Reshaping a nanobody against Nocardia Cse2/CasB

A tryptophan, with its broad, flat indole ring, stands near the end of a short helix in the target, the type I-E CRISPR-associated protein Cse2/CasB from Nocardia.

The target sequence is: MSAQPAVGFDGFYWSDRAAWGGRRPPALVLVGLRRAAAQPPGTSPSMWPYLSTLTRNGFVGDDLHAEHIALGIFAAHQRVRRDPVHVQGREFAAVLGRVRAHDPGMTPGLDRRFAAAATSATRTELATHLHSLIARLRPLRKSGFDYDQLYQDIRDWEDQELSPQIRRRWESRYFIAERASAGHPVTAFLTSLNTQELHGEQ

The starting nanobody is: QVQLVESGGGLVQPGGSLRLSCVDSRSISDYNSMNWYRQAPGKERELVAALIFNGITYYADSVKGRFTISRDNAKNTVYLQMRDLKPEDTAVYYCNLRSIGAGGPSPWGQGTQVTVSS

Predicted starting complex, target first:
């Protein structure tokens, strides 16, 4: 007998375990979300019951765009995992940093993909690189991360005041193990890869 | 915080009809979508029908043509009219109201049992 939630669930679909009715979202829902994520935000009615930020006037704001992207990433990630991939408090860039630390042979490739994501100018460009990064995480155990925080970072990605802070936090978390080891000027390396981020100055 | 109350379930013979109701203490016009889910024992919870605030409806293929979702804003009520019920429709039915705005609450009720058996 399945337990029913005593209180309504707060948050986005990646956290809405009552709607799943099990340990993970139904496979058919995940397939549908991945398919809908390939379409413009707000245009796929099959996604609409799973969206929290769909607007009444049809306007595609930062919230809806970010939720659309995050749901697509979530669906791609969760599809091959038995355990939930949304893990509150576990930062996306930190998870990538742990992968970086444990597989030195893959580090140059991972660094380039991370730099491409971190230097993206638009949410659409960012989404492309996030899909590339998630493809590398999803086969790994304990690859889950905080999708609420990822959503917030995507939502604020084009905000001239907030975006520089977000990108610096991603850099800090991605290289935290390298900083603990000392000696290597990892921050300077990332800065050199981010030459096209001149608009990030405040 | 918010509590939904589902009602209208019961025991019915194949081919019969039931109308489920979902009442919320807040105005249902404050939600982006109003949804009905169902879950049979040992099965995943599935979306059965959705009514989006702009009037567009969604139905699972297994219930298309037999189920109708509707609302009455004056009574703060969402309905699921079920016709031509089949044994495979046996489940606990849940109402869910998807929030307005980012990260808003998605209230759930306790559900109402529908049993289709001869």
């Amino acid at each position: 007998m399945s337990a029913q939630p005593a209180v309504g669930f707060d948050g986005f679909y990646w956290s809405d375990r009552a709607a799943w009715g099990g340990r993970r979202p139904p496979a058919l829902v995940l397939v549908g979300l991945r398919r809908a994520a390939a379409q413009p935000p707000g245009t796929s009615p099959s996604m609409w019951p799973y969206l929290s930020t769909l607007t009444r006037n049809g306007f595609v704001g930062d919230d809806l765009h970010a939720e659309h992207i995050a749901l697509g990433i979530f669906a791609a990630h969760q599809r091959v995992r038995r355990d939930p991939v949304h893990v509150q408090g576990r930062e996306f860039a930190a998870v990538l940093g742990r992968v970086r630390a444990h597989d030195p042979g893959m580090t140059p490739g991972l660094d380039r993909r991370f730099a491409a994501a971190a230097t993206s100018a638009t949410r659409t460009e960012l989404a492309t690189h996030l899909h590339s990064l998630i493809a590398r995480l999803r086969p790994l155990r304990k690859s889950g991360f905080d999708y609420d925080q990822l959503y917030q970072d995507i939502r604020d990605w084009e905000d001239q005041e907030l975006s520089p802070q977000i990108r610096r936090r991603w850099e800090s978390r991605y290289f935290i193990a390298e900083r603990a080891s000392a000696g290597h000027p990892v921050t300077a390396f990332l800065t050199s890869l981010n030459t096209q981020e001149l608009h990030g100055e405040q | 915080q918010v509590q939904l109350v589902e009602s209208g379930g019961g025991l019915v013979q194949p081919g019969g009809s039931l109308r489920l109701s979902c009442v919320d203490s807040r105005s249902i016009s404050d939600y982006n979508s109003m949804n009905w889910y169902r879950q049979a024992p040992g099965k995943e919870r599935e979306l059965v029908a959705a009514l989006i605030f702009n009037g567009i409806t969604y139905y699972a293929d297994s219930v298309k043509g037999r189920f109708t979702i509707s609302r009455d804003n004056a009574k703060n009520t969402v309905y699921l009219q079920m016709r031509d019920l089949k044994p495979e429709d046996t489940a606990v039915y849940y109402c869910n109201l998807r929030s307005i705005g980012a990260g808003g609450p998605s209230p759930w009720g306790q559900g109402t049992q529908v049993t289709v058996s001869s």

Every structure and binding effect described here is predicted by computation, not measured. Each candidate is built on and compared with the reference, the best design so far. Numbering is sequential along each chain rather than by an antibody scheme, and replacements are always in the binder, whose variable loops are CDR1, CDR2 and CDR3.

The first candidate makes I100F + G101S in CDR3, and computed binding goes up. The starting design has no reliable placement on the target, but now Phe100 rests against target Arg56 and Ser101 grazes target Ser52. An aromatic ring can lie along arginine's flat guanidinium group, a plausible benefit, although this candidate cannot separate the replacements. Both enter the reference.

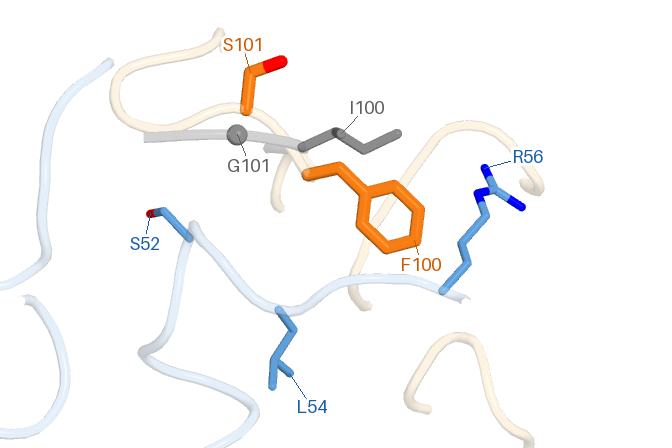
I100F + G101S near target Ser52, Leu54 and Arg56, with old side chains gray, new ones orange and target residues blue. These views use one predicted model apiece and draw its polar contacts as dashes; only those that persist from model to model count as bonds in the text.

With I52L in CDR2, computed binding goes down. Ile52 sits against target Trp48 and Pro49, whereas the leucine version cannot be placed with confidence. These side chains are equal in size and similarly greasy, so the fit probably depends on where they branch.

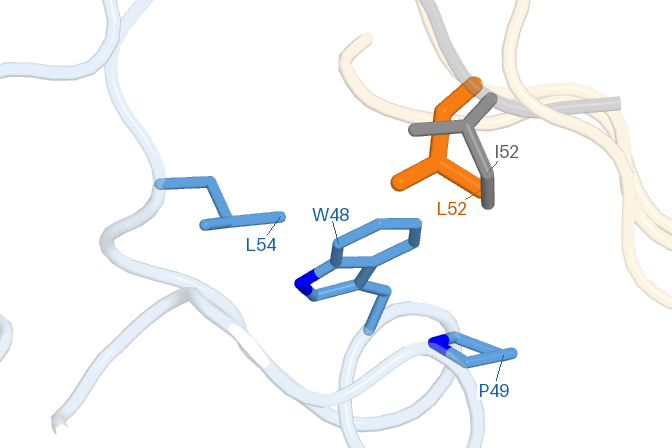
I52L beside target Trp48, Pro49 and Leu54.

S29K in CDR1 leaves computed binding about level. Ser29 hydrogen-bonds through its backbone to target Arg56, which Lys29 only brushes, while binder Ala102 gains packing against target Phe9. The loss and gain may offset each other. The reference keeps serine.

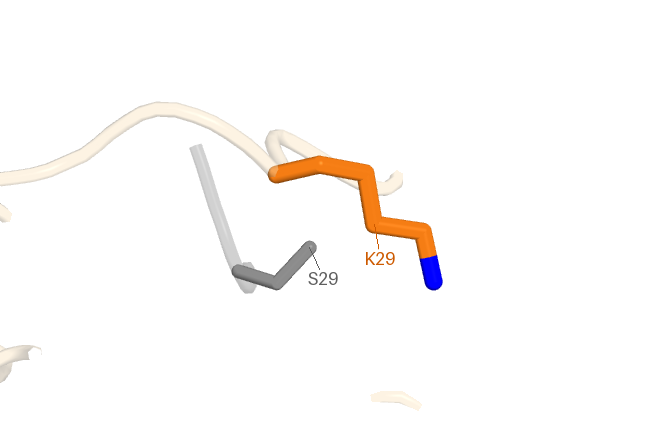
S29K, with no target residue near enough to draw.

S29N + N32F, both in CDR1, sends computed binding far down. Besides the Ser29 bond to target Arg56, the reference has Asn32 bonding to the backbone of target Leu51 and leaning on Leu54. The candidate has no dependable pose. Phenylalanine is bulkier and cannot make the amide's hydrogen bond, a likely cost, though S29N may contribute.

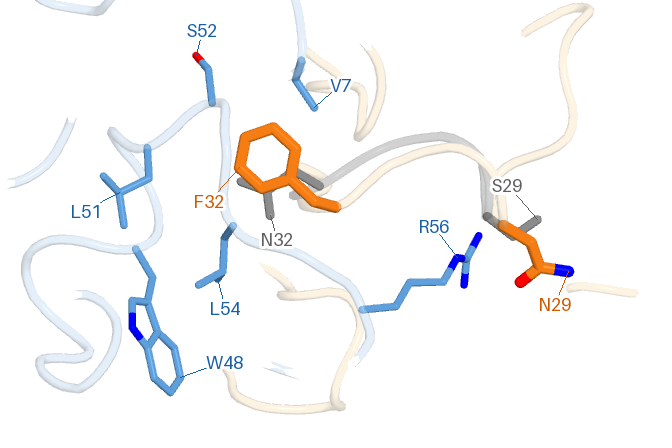
S29N + N32F with target Trp48, Leu51, Leu54 and Arg56.

Computed binding also goes down with S33I in CDR1. Ser33 only skims target Pro49, yet isoleucine leaves the complex without a convincing arrangement. A light contact need not mean spare room, and the larger, branched side chain may crowd its surroundings.

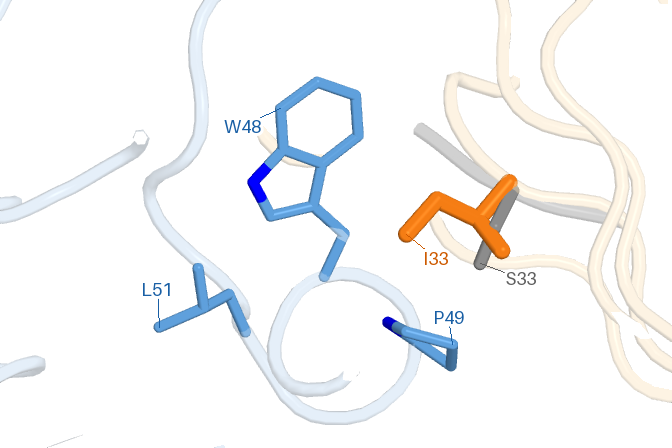
S33I near target Trp48, Pro49 and Leu51.

I52L + I56T + G104D takes computed binding down. In the reference, Ile52 and Ile56 of CDR2 both press on target Trp48, and Gly104 of CDR3 just reaches target Asp10. No trustworthy pose remains. I52L is already unfavorable alone; a more polar neighbor for Trp48 and a negative charge near Asp10 might add to that.

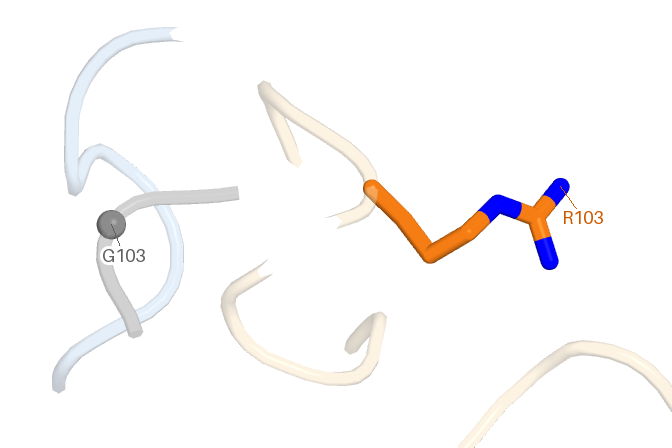

G103R, with the old binder laid onto the new pose and no target residue close enough to draw.G103R in CDR3, a separate candidate tried just before that triple replacement and on the same reference, leaves computed binding essentially unchanged. Gly103 lightly touches target Asp10 and Gly11, while Arg103 only grazes target Val7 and forms no salt bridge. Binder Ile52 loses its packing on target Pro49, and binder Arg98 its bond to target Ser52. The contacts do not explain why this costs so little. Neither candidate is carried forward.



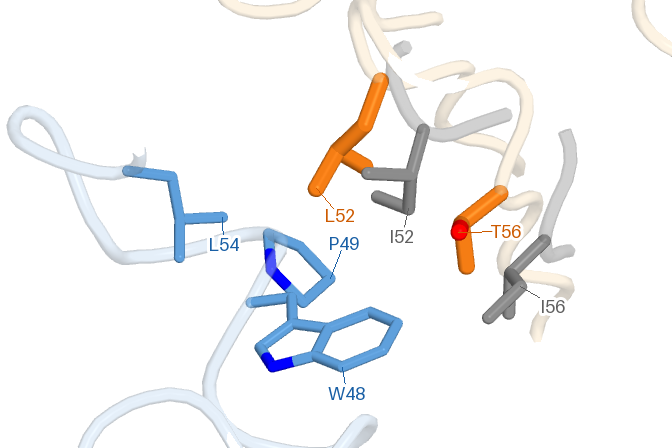
I52L + I56T, from the triple replacement, beside target Trp48, Pro49 and Leu54.

R98W + S99H + F100N in CDR3 drives computed binding far down. Arg98 forms a salt bridge with target Asp16 and a hydrogen bond to target Ser52, Ser99 brushes that same serine, and Phe100 lies against target Arg56. The candidate cannot be reliably placed. Removing the charge at 98 and the ring at 100 together probably strips the loop of its anchors.

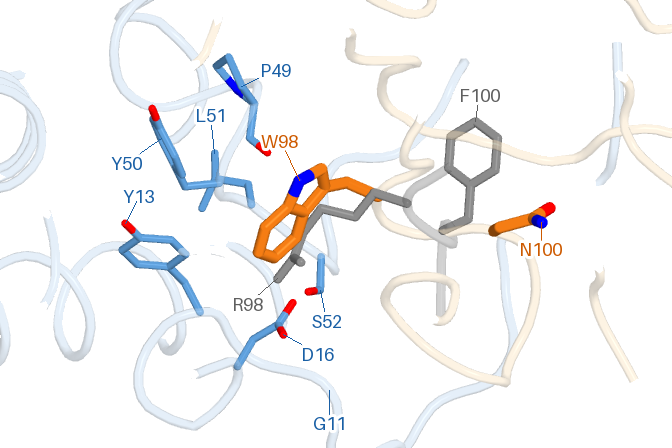
R98W + F100N among target Asp16, Pro49, Tyr50, Leu51 and Ser52.

With N32Y + I56P + S106Q, computed binding goes down. Each loop changes at a contact: Asn32 at target Leu51 and Leu54, Ile56 at target Trp48, and Ser106, whose backbone bonds to target Asp10. The new pose is uncertain. Another ring at 32 or proline's constraint on CDR2 could be responsible.

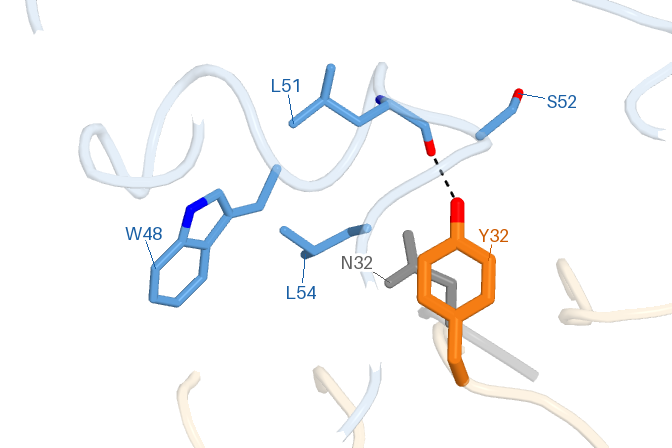
N32Y near target Trp48, Leu51, Ser52 and Leu54.

S106N in CDR3 moves computed binding up. Asn106 keeps the backbone bond to target Asp10 and adds a hydrogen bond to the backbone of target Gly11, while binder Arg98 gains packing on target Leu51. The amide seems to reach a partner that serine's shorter hydroxyl cannot. Asn106 joins the reference.

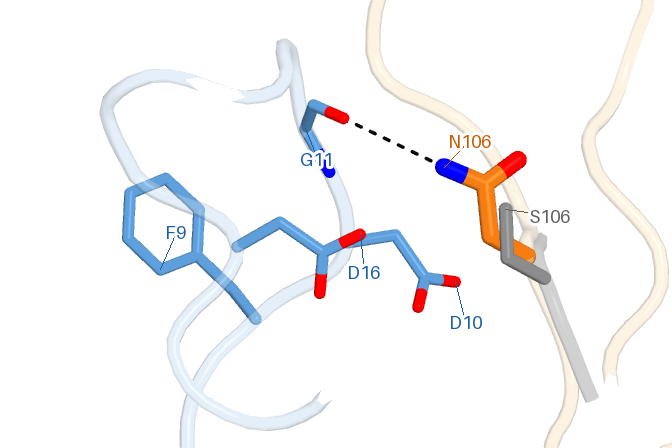
S106N with target Phe9, Asp10, Gly11 and Asp16.

Computed binding goes down for R98L + S101P + G103Y in CDR3. Arg98 pairs with target Asp16, bonds to Ser52 and the backbones of Gly11 and Pro49, and rests on Tyr50 and Leu51. Leu98 retains only the packing on Tyr50. In a shifted pose, Pro101 leaves target Ser52 for Pro5, Phe9 and Phe12, and Tyr103 finds no lasting partner. New bonds elsewhere apparently fail to make up for arginine's polar network.

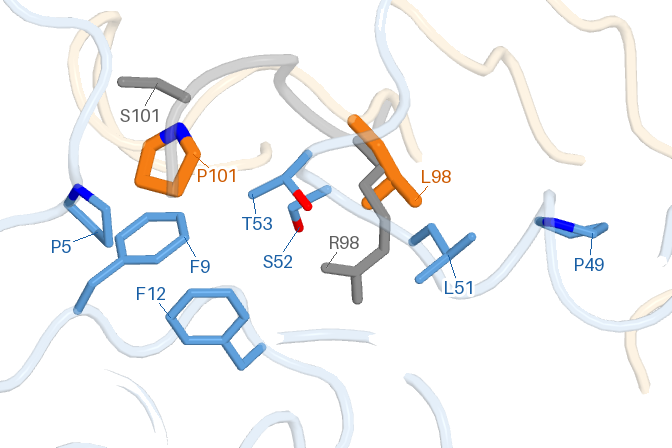
R98L + S101P with target Pro5, Phe9, Phe12, Pro49 and Ser52.

F53W + A102P, in CDR2 and CDR3, brings computed binding down. Phe53 covers target Leu54, Thr55 and Arg56, but Trp53 misses Leu54. Pro102 keeps alanine's contact with target Phe12 and adds Thr53. Binder Asn32 also loses a bond to the backbone of target Trp48, and binder Arg98 its packing on target Leu51, so the losses may outweigh the new contact.

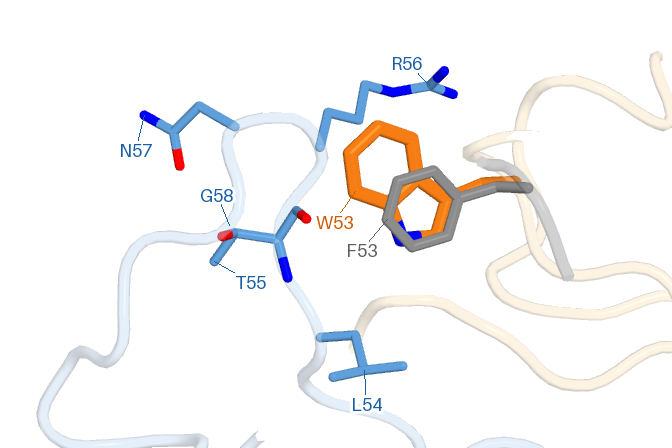
F53W, from the paired replacement, along target Leu54 through Gly58.

With F53W alone, computed binding goes down too. The larger ring again meets target Thr55 and Arg56 without Leu54. Binder Tyr58 gains target Ser46, while binder Tyr37 loses target Ala19. In this setting, phenylalanine appears to fit the loop better.

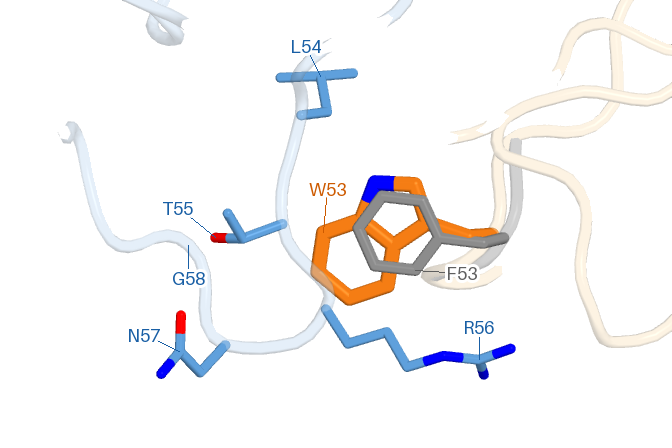
F53W alone, beside target Leu54, Thr55 and Arg56.

I52F + F53W + A102G sends computed binding far up. The pose shifts, and Phe52 adds target Pro45 to isoleucine's partners, Trp48 and Pro49. Trp53 now lies on target Trp48 and Leu54, leaving Thr55 and Arg56, while Gly102 gives up target Phe12. Binder Asn54 also meets Trp48, and framework Tyr37 and Glu44 bond to target Tyr50 and the Ala27 backbone, respectively, although binder Asn32 loses its bonds to the target backbone.

Tryptophan at 53, unfavorable alone, thus belongs to a favorable combination. Phe52, the flexibility of Gly102, or both may let the rings gather around target Trp48. All three replacements enter the reference.

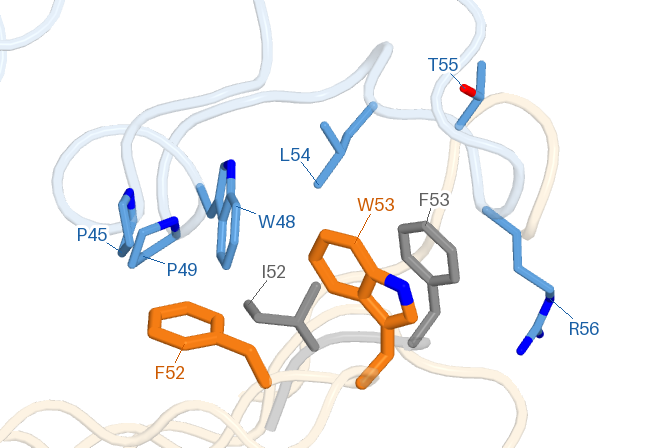
I52F + F53W with target Pro45, Trp48, Pro49 and Leu54.

F100V in CDR3 takes computed binding far down. Phe100 spans target Thr55 and Arg56, whereas Val100 merely grazes Ser52 and Arg56. The binder shifts, and despite new contacts elsewhere, its Tyr37, Phe52 and Asn54 lose their hold on target Tyr50, Pro45 and Trp48, respectively. This single replacement suggests that the ring at 100 steadies the whole arrangement.

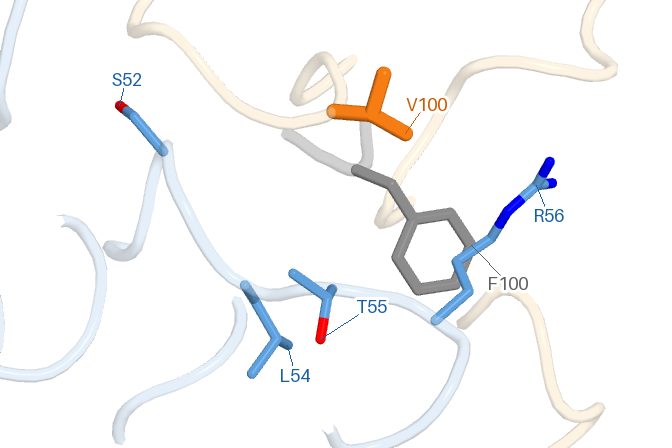
F100V near target Ser52, Leu54, Thr55 and Arg56.

With S33T + F100G + S101R, computed binding goes sharply down. Thr33 touches target Trp48 and Pro49 only lightly, and Gly100 has no side chain to lay on target Thr55 and Arg56. Ser101 rests on target Thr53 and pairs backbone to backbone with Leu54, while Arg101 pairs with Ser52 instead. The pose moves, and binder Tyr37 and Glu44 lose their bonds. The missing ring is a likely cause, given F100V, but is not isolated here.

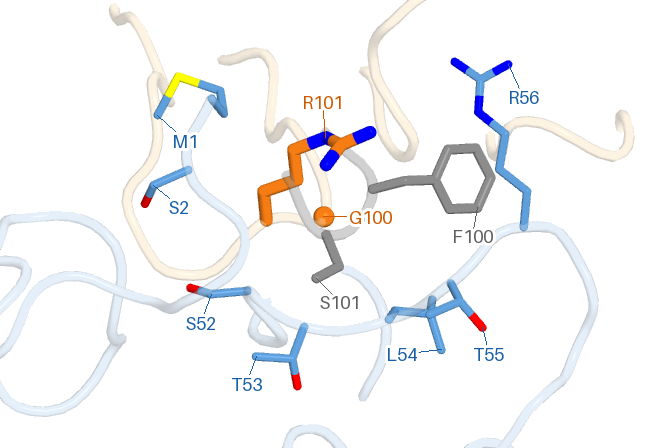
F100G + S101R with target Met1, Ser2 and Ser52 through Arg56.

The best design overall carries I52F + F53W + I100F + G101S + A102G + S106N. Its computed binding is far above the start's, and its interface is confidently predicted.

Its sequence is: QVQLVESGGGLVQPGGSLRLSCVDSRSISDYNSMNWYRQAPGKERELVAALFWNGITYYADSVKGRFTISRDNAKNTVYLQMRDLKPEDTAVYYCNLRSFSGGGPNPWGQGTQVTVSS

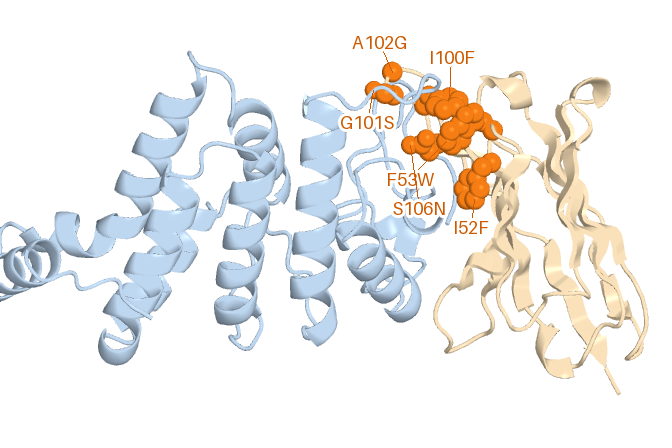
The whole final complex, with the target pale blue, the binder pale orange and side chains that differ from the start as orange spheres.

The predictions favor a binder that surrounds target Trp48 and follows the adjoining loop to Arg56. Binder Phe52, Trp53, Asn54 and Ile56 cover the tryptophan, with the aromatic pair favored as a set with Gly102. Position 98 suits arginine, which bonds to the backbones of target Pro49 and Leu51 while lying against Pro49 and Tyr50. Position 100 suits an aromatic ring on target Thr55 and Arg56, followed by a small serine whose backbone pairs with target Leu54.

Around this core, the predictions favor compact polar residues in CDR1, with Ser29 at target Arg56 and Asn32 at target Leu54. Framework Tyr37, Gln39, Glu44 and Trp108 extend the interface to target Tyr50, Gly21, Ala27 and Ala19, respectively. Asn106 helps when introduced, although it is not among the main final contacts. The changes to avoid are leucine at 52, isoleucine at 33, tryptophan at 53 alone and a small side chain at 100. On the less direct evidence of combined replacements, the predictions also disfavor rings at 32 and the loss of Arg98 or Ile56.